User: Which surface of the target does this antibody Fv cover? The target is a small auxin up regulated protein from Fabaceae.

Target: MEEGGSRRGYVPVLVGTRKEDVEKIWVTIKAIQHLTIVELLEQSAKEYGYQNGVLKITCDADKFKTILHNISRK

Starting Fv: VH: EVQLVESGGGLVQPGGSLRLSCAASGFNVRTEAVTWVRQAPGKGLEWIGYIFLGDIVIYYASWAKSRSTISRDTSKNTVYLQMGSLRAEDMAVYYCARQLMDGDPYMDAWGQGTTVTVSS VL: AIRMTQSPSSFSASTGDRVTITCQASESIGKDLSWYQQKPGKAPKLLIYYADKLQSGVPSRFSGSGSGTDFTLTISSLQPEDFATYYCAQHGGILYSPAVFGGGTKVEIK

Predicted complex (target, then binder):
Amino acid sequence: MEEGGSRRGYVPVLVGTRKEDVEKIWVTIKAIQHLTIVELLEQSAKEYGYQNGVLKITCDADKFKTILHNISRK
Amino acid sequence: EVQLVESGGGLVQPGGSLRLSCAASGFNVRTEAVTWVRQAPGKGLEWIGYIFLGDIVIYYASWAKSRSTISRDTSKNTVYLQMGSLRAEDMAVYYCARQLMDGDPYMDAWGQGTTVTVSS
Amino acid sequence: AIRMTQSPSSFSASTGDRVTITCQASESIGKDLSWYQQKPGKAPKLLIYYADKLQSGVPSRFSGSGSGTDFTLTISSLQPEDFATYYCAQHGGILYSPAVFGGGTKVEIK
Repeated sequence: MEEGGSRRGYVPVLVGTRKEDVEKIWVTIKAIQHLTIVELLEQSAKEYGYQNGVLKITCDADKFKTILHNISRK
Repeated sequence: EVQLVESGGGLVQPGGSLRLSCAASGFNVRTEAVTWVRQAPGKGLEWIGYIFLGDIVIYYASWAKSRSTISRDTSKNTVYLQMGSLRAEDMAVYYCARQLMDGDPYMDAWGQGTTVTVSS
Repeated sequence: AIRMTQSPSSFSASTGDRVTITCQASESIGKDLSWYQQKPGKAPKLLIYYADKLQSGVPSRFSGSGSGTDFTLTISSLQPEDFATYYCAQHGGILYSPAVFGGGTKVEIK
């Protein structure tokens, strides 16, 4: 019963440059703590504010996936 | 070596406020979680709240939410706890701890605590 | 919210005794449970995380077990430095979950 909202060890992040282009991407707890990702979260919060309980990154989803891939190789 | 040092405790008046500092070394408060826990005299440990992912994630115990603020200053690698509307039951030793978020959370390093006394 | 019940609240033991402390969650928490030791006038110290994993630098006489709702901390042969209060804690395992401590178990010298 983990469908629909949570995965242990992961957090959902909404990623996109436009409201209609937002994609939910599951990011590991380890990866979300990486400085590169924290900087993206901080930048998005400065631009749009955060509602508690929602993590958002204002970034192209494919670019974000590339960033995640590069972080996980290390 | 990871270290946390709390400061800012002391004597406060009922209805007053406190501002505690948690100076961290050996890790970066910008990326790692810091939690606040208190312990009233002769009582157990009580979780207050934590800050994580810079200040994007801040979460409080329900009893603390309406009168507490956790914040940070990354240039000083320091986390703060502010609490208002103090009462006798807020008399406690206040601890900060690094909360590891590697899978399930746990608190692997603790400060020595700072004591808050609430006078009549 | 999840409640954590520790038992016993206190007891007396002698050096060399096998000591067992239990912690019960009001609903299943998987293995999301940690154990802390606190000596008088000192900060808590992590002993066990993820129910059964020993923290670095903690003596091997300490062990944890359990999953779901029932958890146990065991000290196989009590040493003089082990007289302290022990707390279990649960953290929910995700970003927006409260941490909840048990009420503590004080181990006193007999």

Expert: The heavy chain covers the target's helical face from I32 to E42, and loop residue Y50. Light CDR3 reaches the target's V11, in a strand, and G53, in a loop. Numbering is sequential along each chain. All structures and outcomes here are computed predictions, not measurements.

User: What happens with heavy L53V and I56R?

Expert: They are predicted to impair binding greatly. The shorter heavy V53 keeps target I32 but loses Q33. Heavy R56 gives up target L41, despite gaining backbone hydrogen bonds nearby. Polar contacts seem a poor trade for the original packing, so the starting Fv remains the working design.

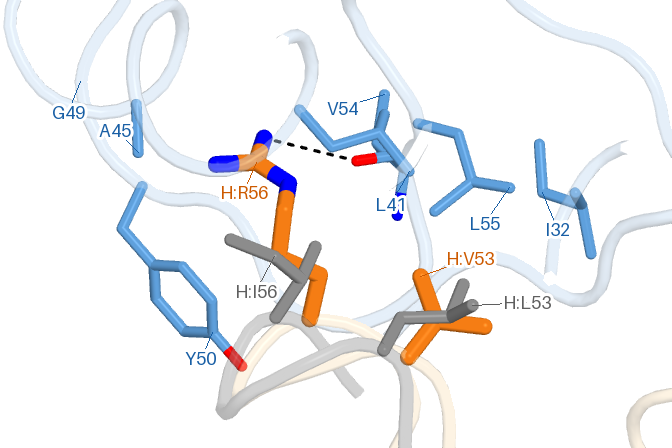
Heavy L53V and I56R near target I32, L41 and Y50, with old side chains gray, new ones orange and target residues blue. In every panel, a dashed line is a polar contact in that particular model; some don't hold up in repeat predictions, and the text doesn't count them.

User: And heavy F52L with light Y96L?

Expert: A large predicted loss, with no reliable pose. Heavy F52 packs against target Q33, while light Y96 rests on target N52 and G53 and hydrogen-bonds to the G53 backbone. Leucine offers neither a ring nor a hydroxyl, though either substitution could be responsible.

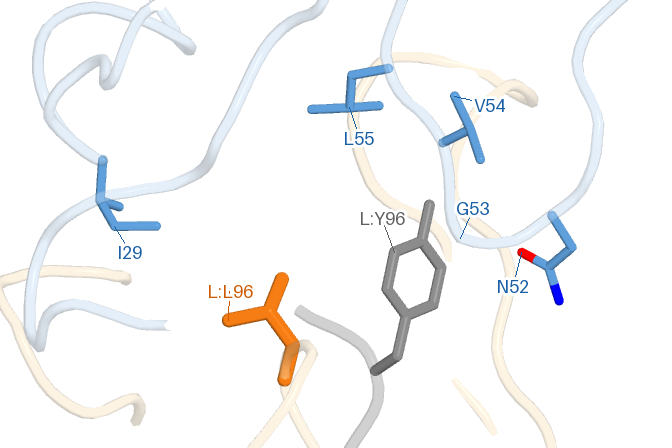
Light Y96L laid onto the earlier design's pose, near target N52, G53 and L55.

User: What about heavy F52I and light L95I?

Expert: The modelled interface deteriorates sharply, and the antibody cannot be placed with confidence. The original residues meet target Q33 and V11, respectively. Isoleucine is still hydrophobic but branches closer to the backbone, so shape may matter at one or both sites.

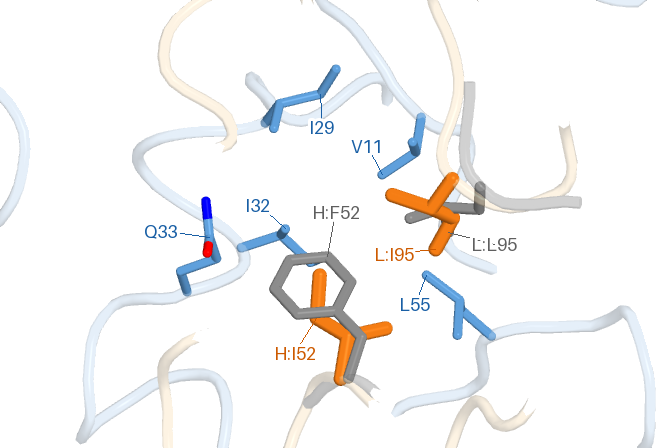
Heavy F52I and light L95I near target V11, I29 and Q33.

User: How do heavy G54T and Y59D fare?

Expert: Predicted binding is about the same. Heavy T54 packs against target E42, which glycine only grazes, but heavy D59 loses a faint contact with target N52, and heavy L53 leaves target Q33. There appears to be room for a small side chain at heavy 54. The working design stays.

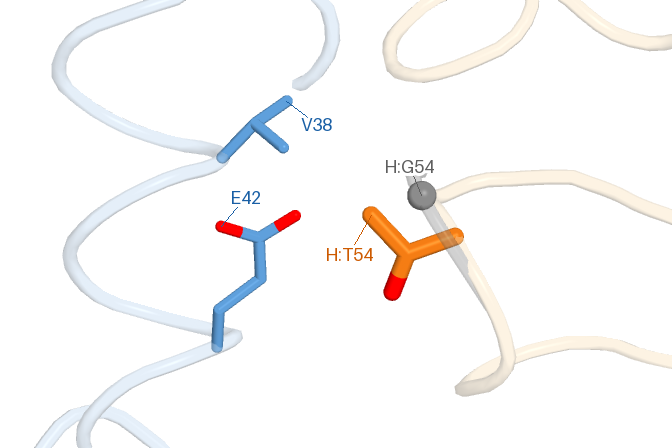
Heavy G54T beside target V38 and E42.

User: Suppose we take heavy V57A and M101S.

Expert: That gives a predicted loss. Heavy A57 remains peripheral, while heavy S101 lacks methionine's backbone hydrogen bond to target Q33. Heavy L53 also loses its packing, and heavy R30 its salt bridge to target E39, suggesting that the smaller residues unsettle their neighbours.

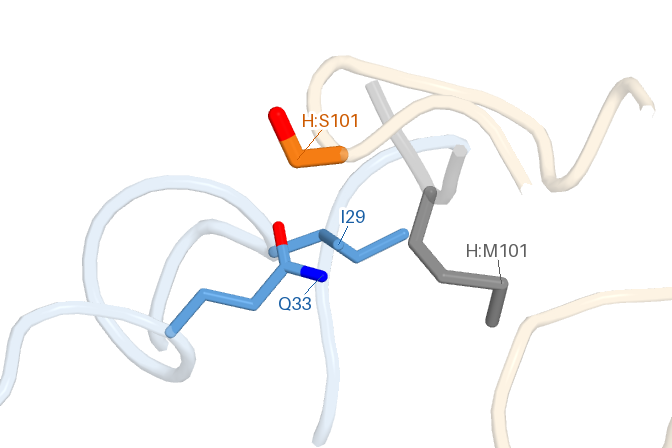
Heavy M101S near target I29 and Q33.

User: What do heavy Y106R and light I94R do?

Expert: The modelled interface improves, making this mutant the working design. Light R94 reaches target S6 with a hydrogen bond, where isoleucine has no stable contact. Light D32 gains a salt bridge to target R8 and light G93 a backbone bond to target G9, although heavy M101 loses its bond to target Q33. Heavy 106 stays out of contact. A better hold on the target's N-terminal loop may explain the gain.

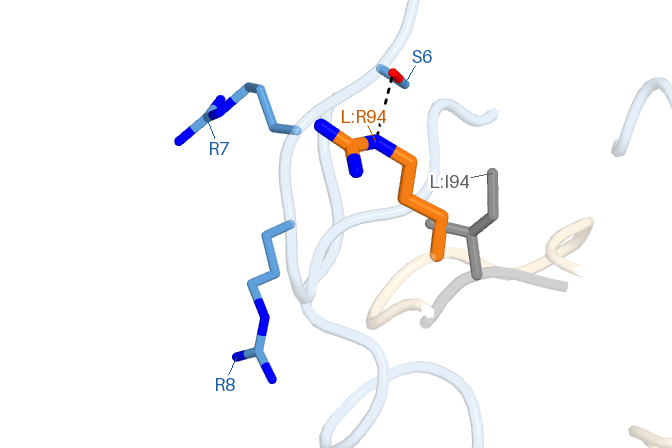
Light I94R beside target S6, R7 and R8.

User: From there, heavy I56Y and light Y50D?

Expert: The pair is predicted to impair binding. Heavy Y56 spreads from target L41 toward L55 and adds hydrogen bonds. However, light D50 loses tyrosine's packing on target R8, and heavy D104 loses its salt bridge to that arginine. An acid near a basic residue need not reach it, and these losses may outweigh the new contacts.

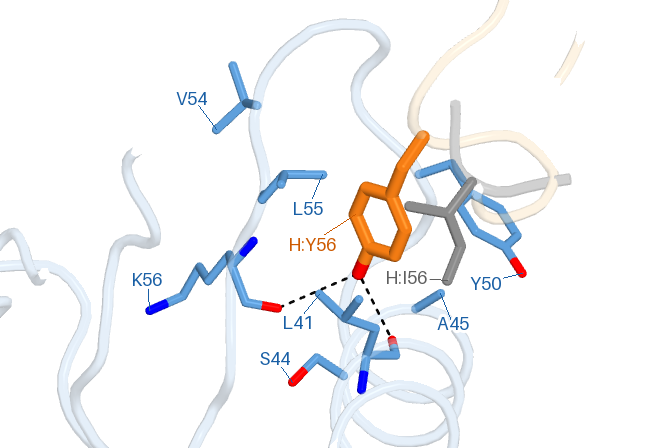
Heavy I56Y among target L41, A45, Y50 and L55.

User: And heavy M101N with G103W?

Expert: A large predicted loss, without a trustworthy pose. In the working design, heavy M101 packs on target I29 and heavy G103 skims target R8. Asparagine may suit the hydrophobic contact poorly, or tryptophan may crowd the loop.

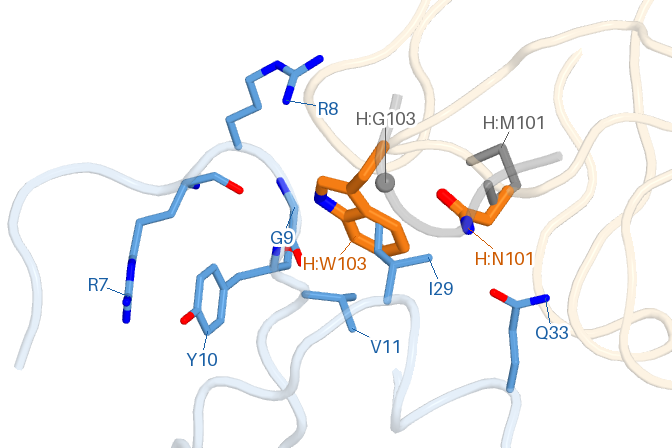
Heavy M101N and G103W laid onto the earlier design's pose, near target R8, I29 and Q33.

User: How about heavy D104N and light R94S?

Expert: The prediction hardly moves. Heavy N104 replaces the salt bridge to target R8 with a hydrogen bond, and light S94 no longer reaches target S6. Neither the charge at heavy 104 nor the arginine at light 94 seems essential, though the working design keeps both.

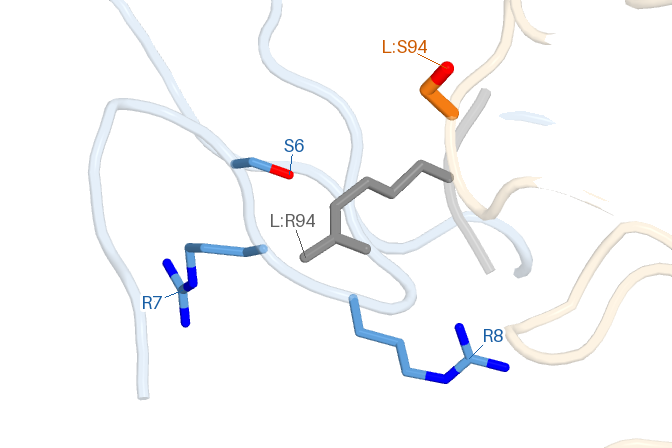
Light R94S near target S6, R7 and R8.

User: What comes of heavy E32D and light G93T?

Expert: No clear predicted change, so neither is kept. Heavy D32 turns a glancing contact with target Q33 into a hydrogen bond. Light T93 packs on target R8 but loses glycine's backbone bond to target G9. These changes may simply balance.

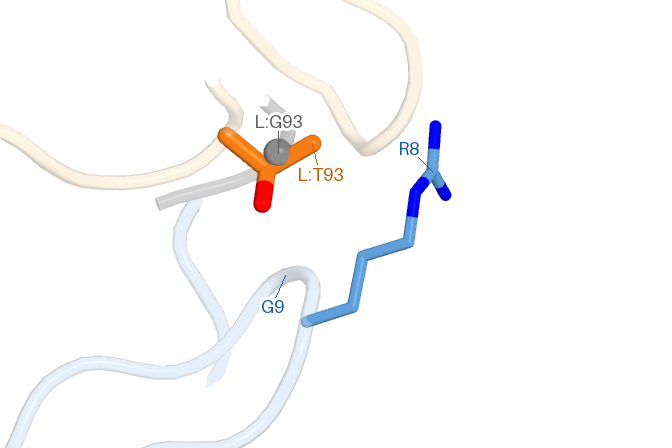
Light G93T beside target R8 and G9.

User: Consider heavy D102P and D104N with light R94N and L95F.

Expert: The modelled interface deteriorates badly, leaving no dependable pose. The replaced residues contact target K30, R8, S6 and the V11/L55 pair, respectively. Since heavy D104N is tolerated in another mutant, likelier causes are proline constraining heavy CDR3 or phenylalanine overfilling the light 95 site.

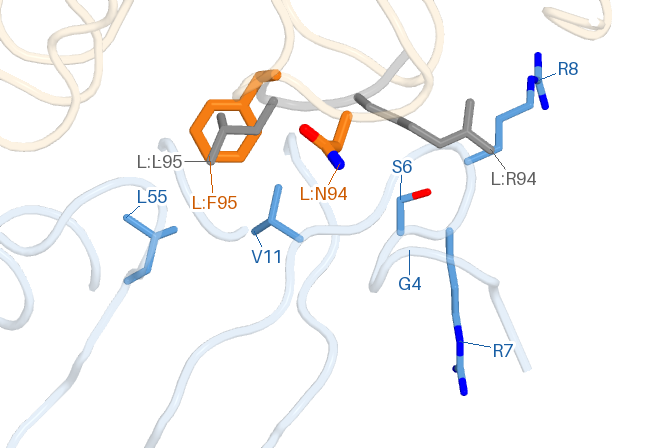
Light R94N and L95F near target S6, R8, V11 and L55.

User: And heavy L53K with light L95G?

Expert: These are predicted to impair binding severely, and the pose is uncertain. Heavy L53 packs against target I32 and Q33, and light L95 against target V11 and L55. Lysine brings a charge to a largely hydrophobic site, while glycine removes a side chain altogether. Either could be costly.

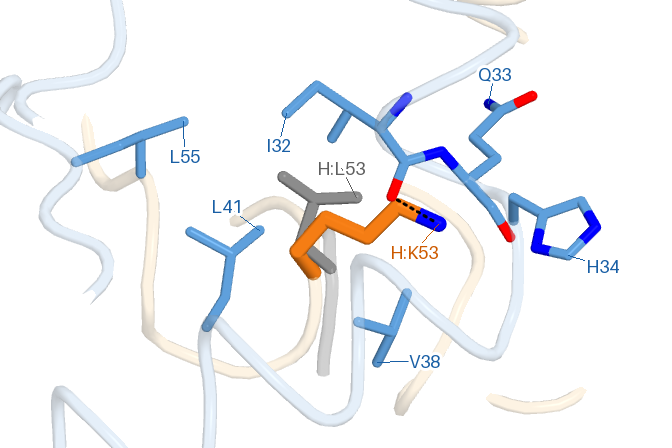
Heavy L53K near target I32, Q33, V38 and L41.

User: What about heavy P105A and light G93L?

Expert: A predicted gain, and both enter the working design. Light L93 packs on target R8 and G9 in place of glycine's backbone bond. Heavy A105 loses proline's slight contact with target R8, while heavy D102 gains a hydrogen bond to target Q33. Leucine may cover the target loop better, or removing proline may let heavy CDR3 settle.

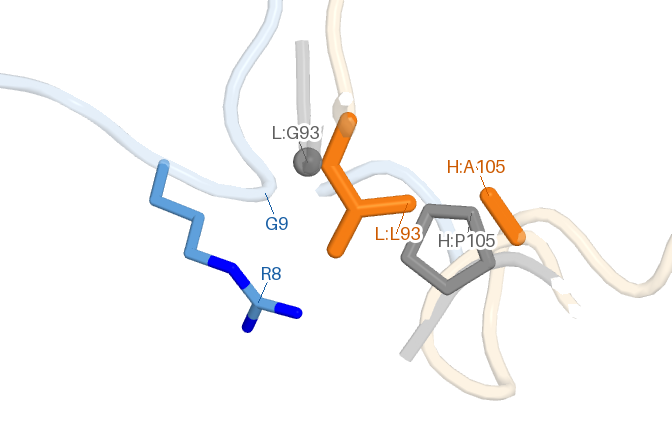
Heavy P105A and light G93L near target R8 and G9.

User: How does heavy L53A fare with light D32T, Y50G and L93P?

Expert: The predicted loss is large. Heavy A53 only brushes target I32, V38 and L41. Around target R8, light T32 loses the salt bridge, light G50 loses the ring's packing, and light P93 retains little of leucine's contact. Thinning both regions together probably explains it.

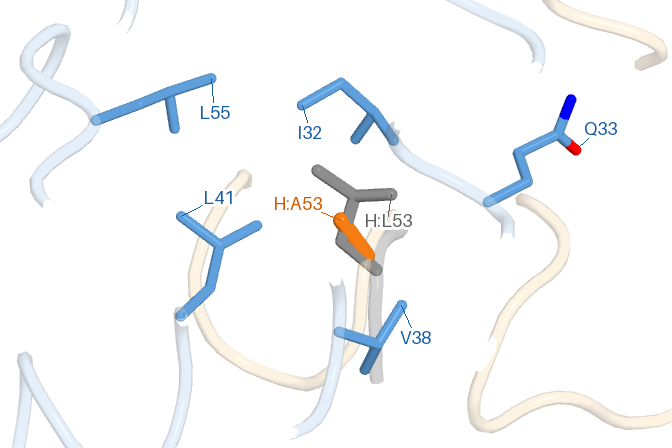
Heavy L53A near target I32, Q33, V38 and L41.

User: And heavy D104E with light D32W, R94G and Y96D?

Expert: The modelled interface deteriorates markedly. Heavy E104 keeps its charge yet loses target R8, and light W32 trades its salt bridge to R8 for packing. Light G94 gives up a faint contact with target S6, and light D96 loses both the packing and the hydrogen bond at target G53. Placement seems to matter as well as charge.

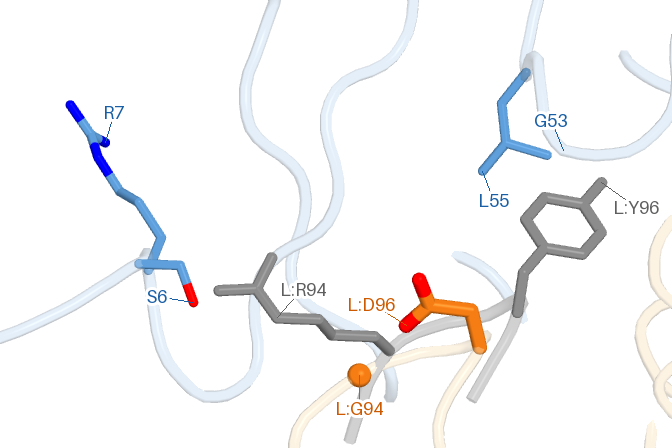
Light R94G and Y96D near target S6, R7, G53 and L55.

User: What of heavy G54A, D102R and D104Q with light R94Y?

Expert: Together they are predicted to impair binding. Heavy A54 gains packing on target E42, and light Y94 on target R8. But heavy Q104 reduces the R8 salt bridge to a hydrogen bond, and heavy R102 loses aspartate's contact with target K30 and its bond to Q33. A positive charge near that lysine is a plausible cost.

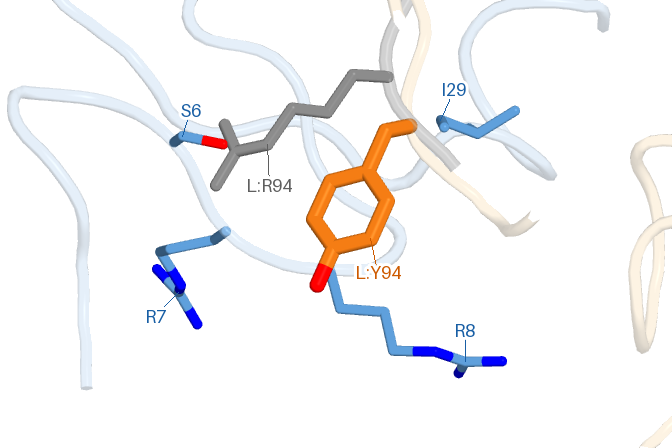
Light R94Y near target S6, R7, R8 and I29.

User: How about heavy F52I with Q99F?

Expert: Predicted binding is essentially unchanged, and the working design stays. Heavy I52 still packs on target Q33, and heavy 99 makes no lasting contact either way. The ring at heavy 52 looks dispensable here. That casts suspicion on light L95I in the earlier F52I mutant, although the backgrounds differ.

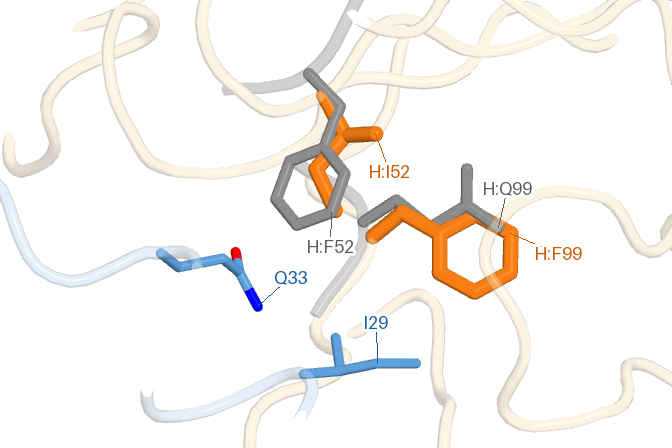
Heavy F52I and Q99F with target I29 and Q33.

User: And heavy V29I, G54S, L100I and G103D?

Expert: The modelled interface improves, and this becomes the working design. Heavy S54 hydrogen-bonds to target E42, which glycine merely skims. Heavy 103, previously out of contact, now forms a salt bridge to target K30 and a backbone hydrogen bond with R8. Heavy 29 and 100 stay off the target, and heavy D102 lets go of target Q33. The new polar contacts plausibly help, but no substitution is isolated.

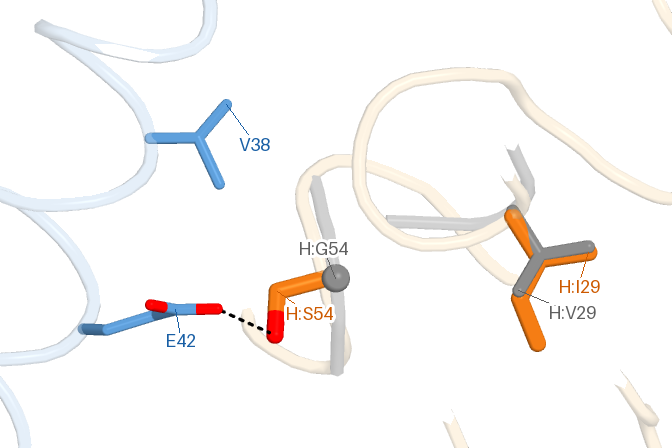
Heavy V29I and G54S with target V38 and E42.

User: Which design is best overall?

Expert: That mutant, with a confidently modelled interface and a large predicted gain over the start. It carries heavy V29I, G54S, L100I, G103D, P105A and Y106R, plus light G93L and I94R.

Its sequence: VH: EVQLVESGGGLVQPGGSLRLSCAASGFNIRTEAVTWVRQAPGKGLEWIGYIFLSDIVIYYASWAKSRSTISRDTSKNTVYLQMGSLRAEDMAVYYCARQIMDDDARMDAWGQGTTVTVSS VL: AIRMTQSPSSFSASTGDRVTITCQASESIGKDLSWYQQKPGKAPKLLIYYADKLQSGVPSRFSGSGSGTDFTLTISSLQPEDFATYYCAQHGLRLYSPAVFGGGTKVEIK

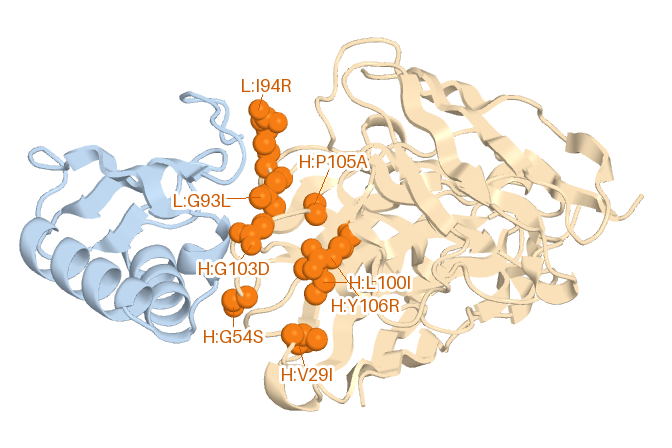
The final complex, with the target pale blue, the binder pale orange and side chains that differ from the start as orange spheres.

User: What does this target want from a binder?

Expert: The predictions favor hydrophobic packing bordered by well-placed charges. Heavy L53 covers target I32, Q33 and L41, supported by heavy I56 on L41 and heavy M101 on target I29. Light L95 fits target V11, I29 and L55, and light Y96 hydrogen-bonds to the target G53 backbone.

The target's acidic E39 and E42 pair with heavy R30, with heavy R72 and the small, polar S54 also meeting E42. Its basic R8 and K30 suit aspartates at light 32, heavy 104 and heavy 103, while light Y50 and L93 pack against R8. Light 94 and heavy 52 allow some variation.

The predictions argue against shrinking or charging heavy L53, reshaping light L95, removing light Y96's ring, or stripping several contacts from target R8 at once. Because every mutant combines substitutions, these preferences for single positions remain inferences.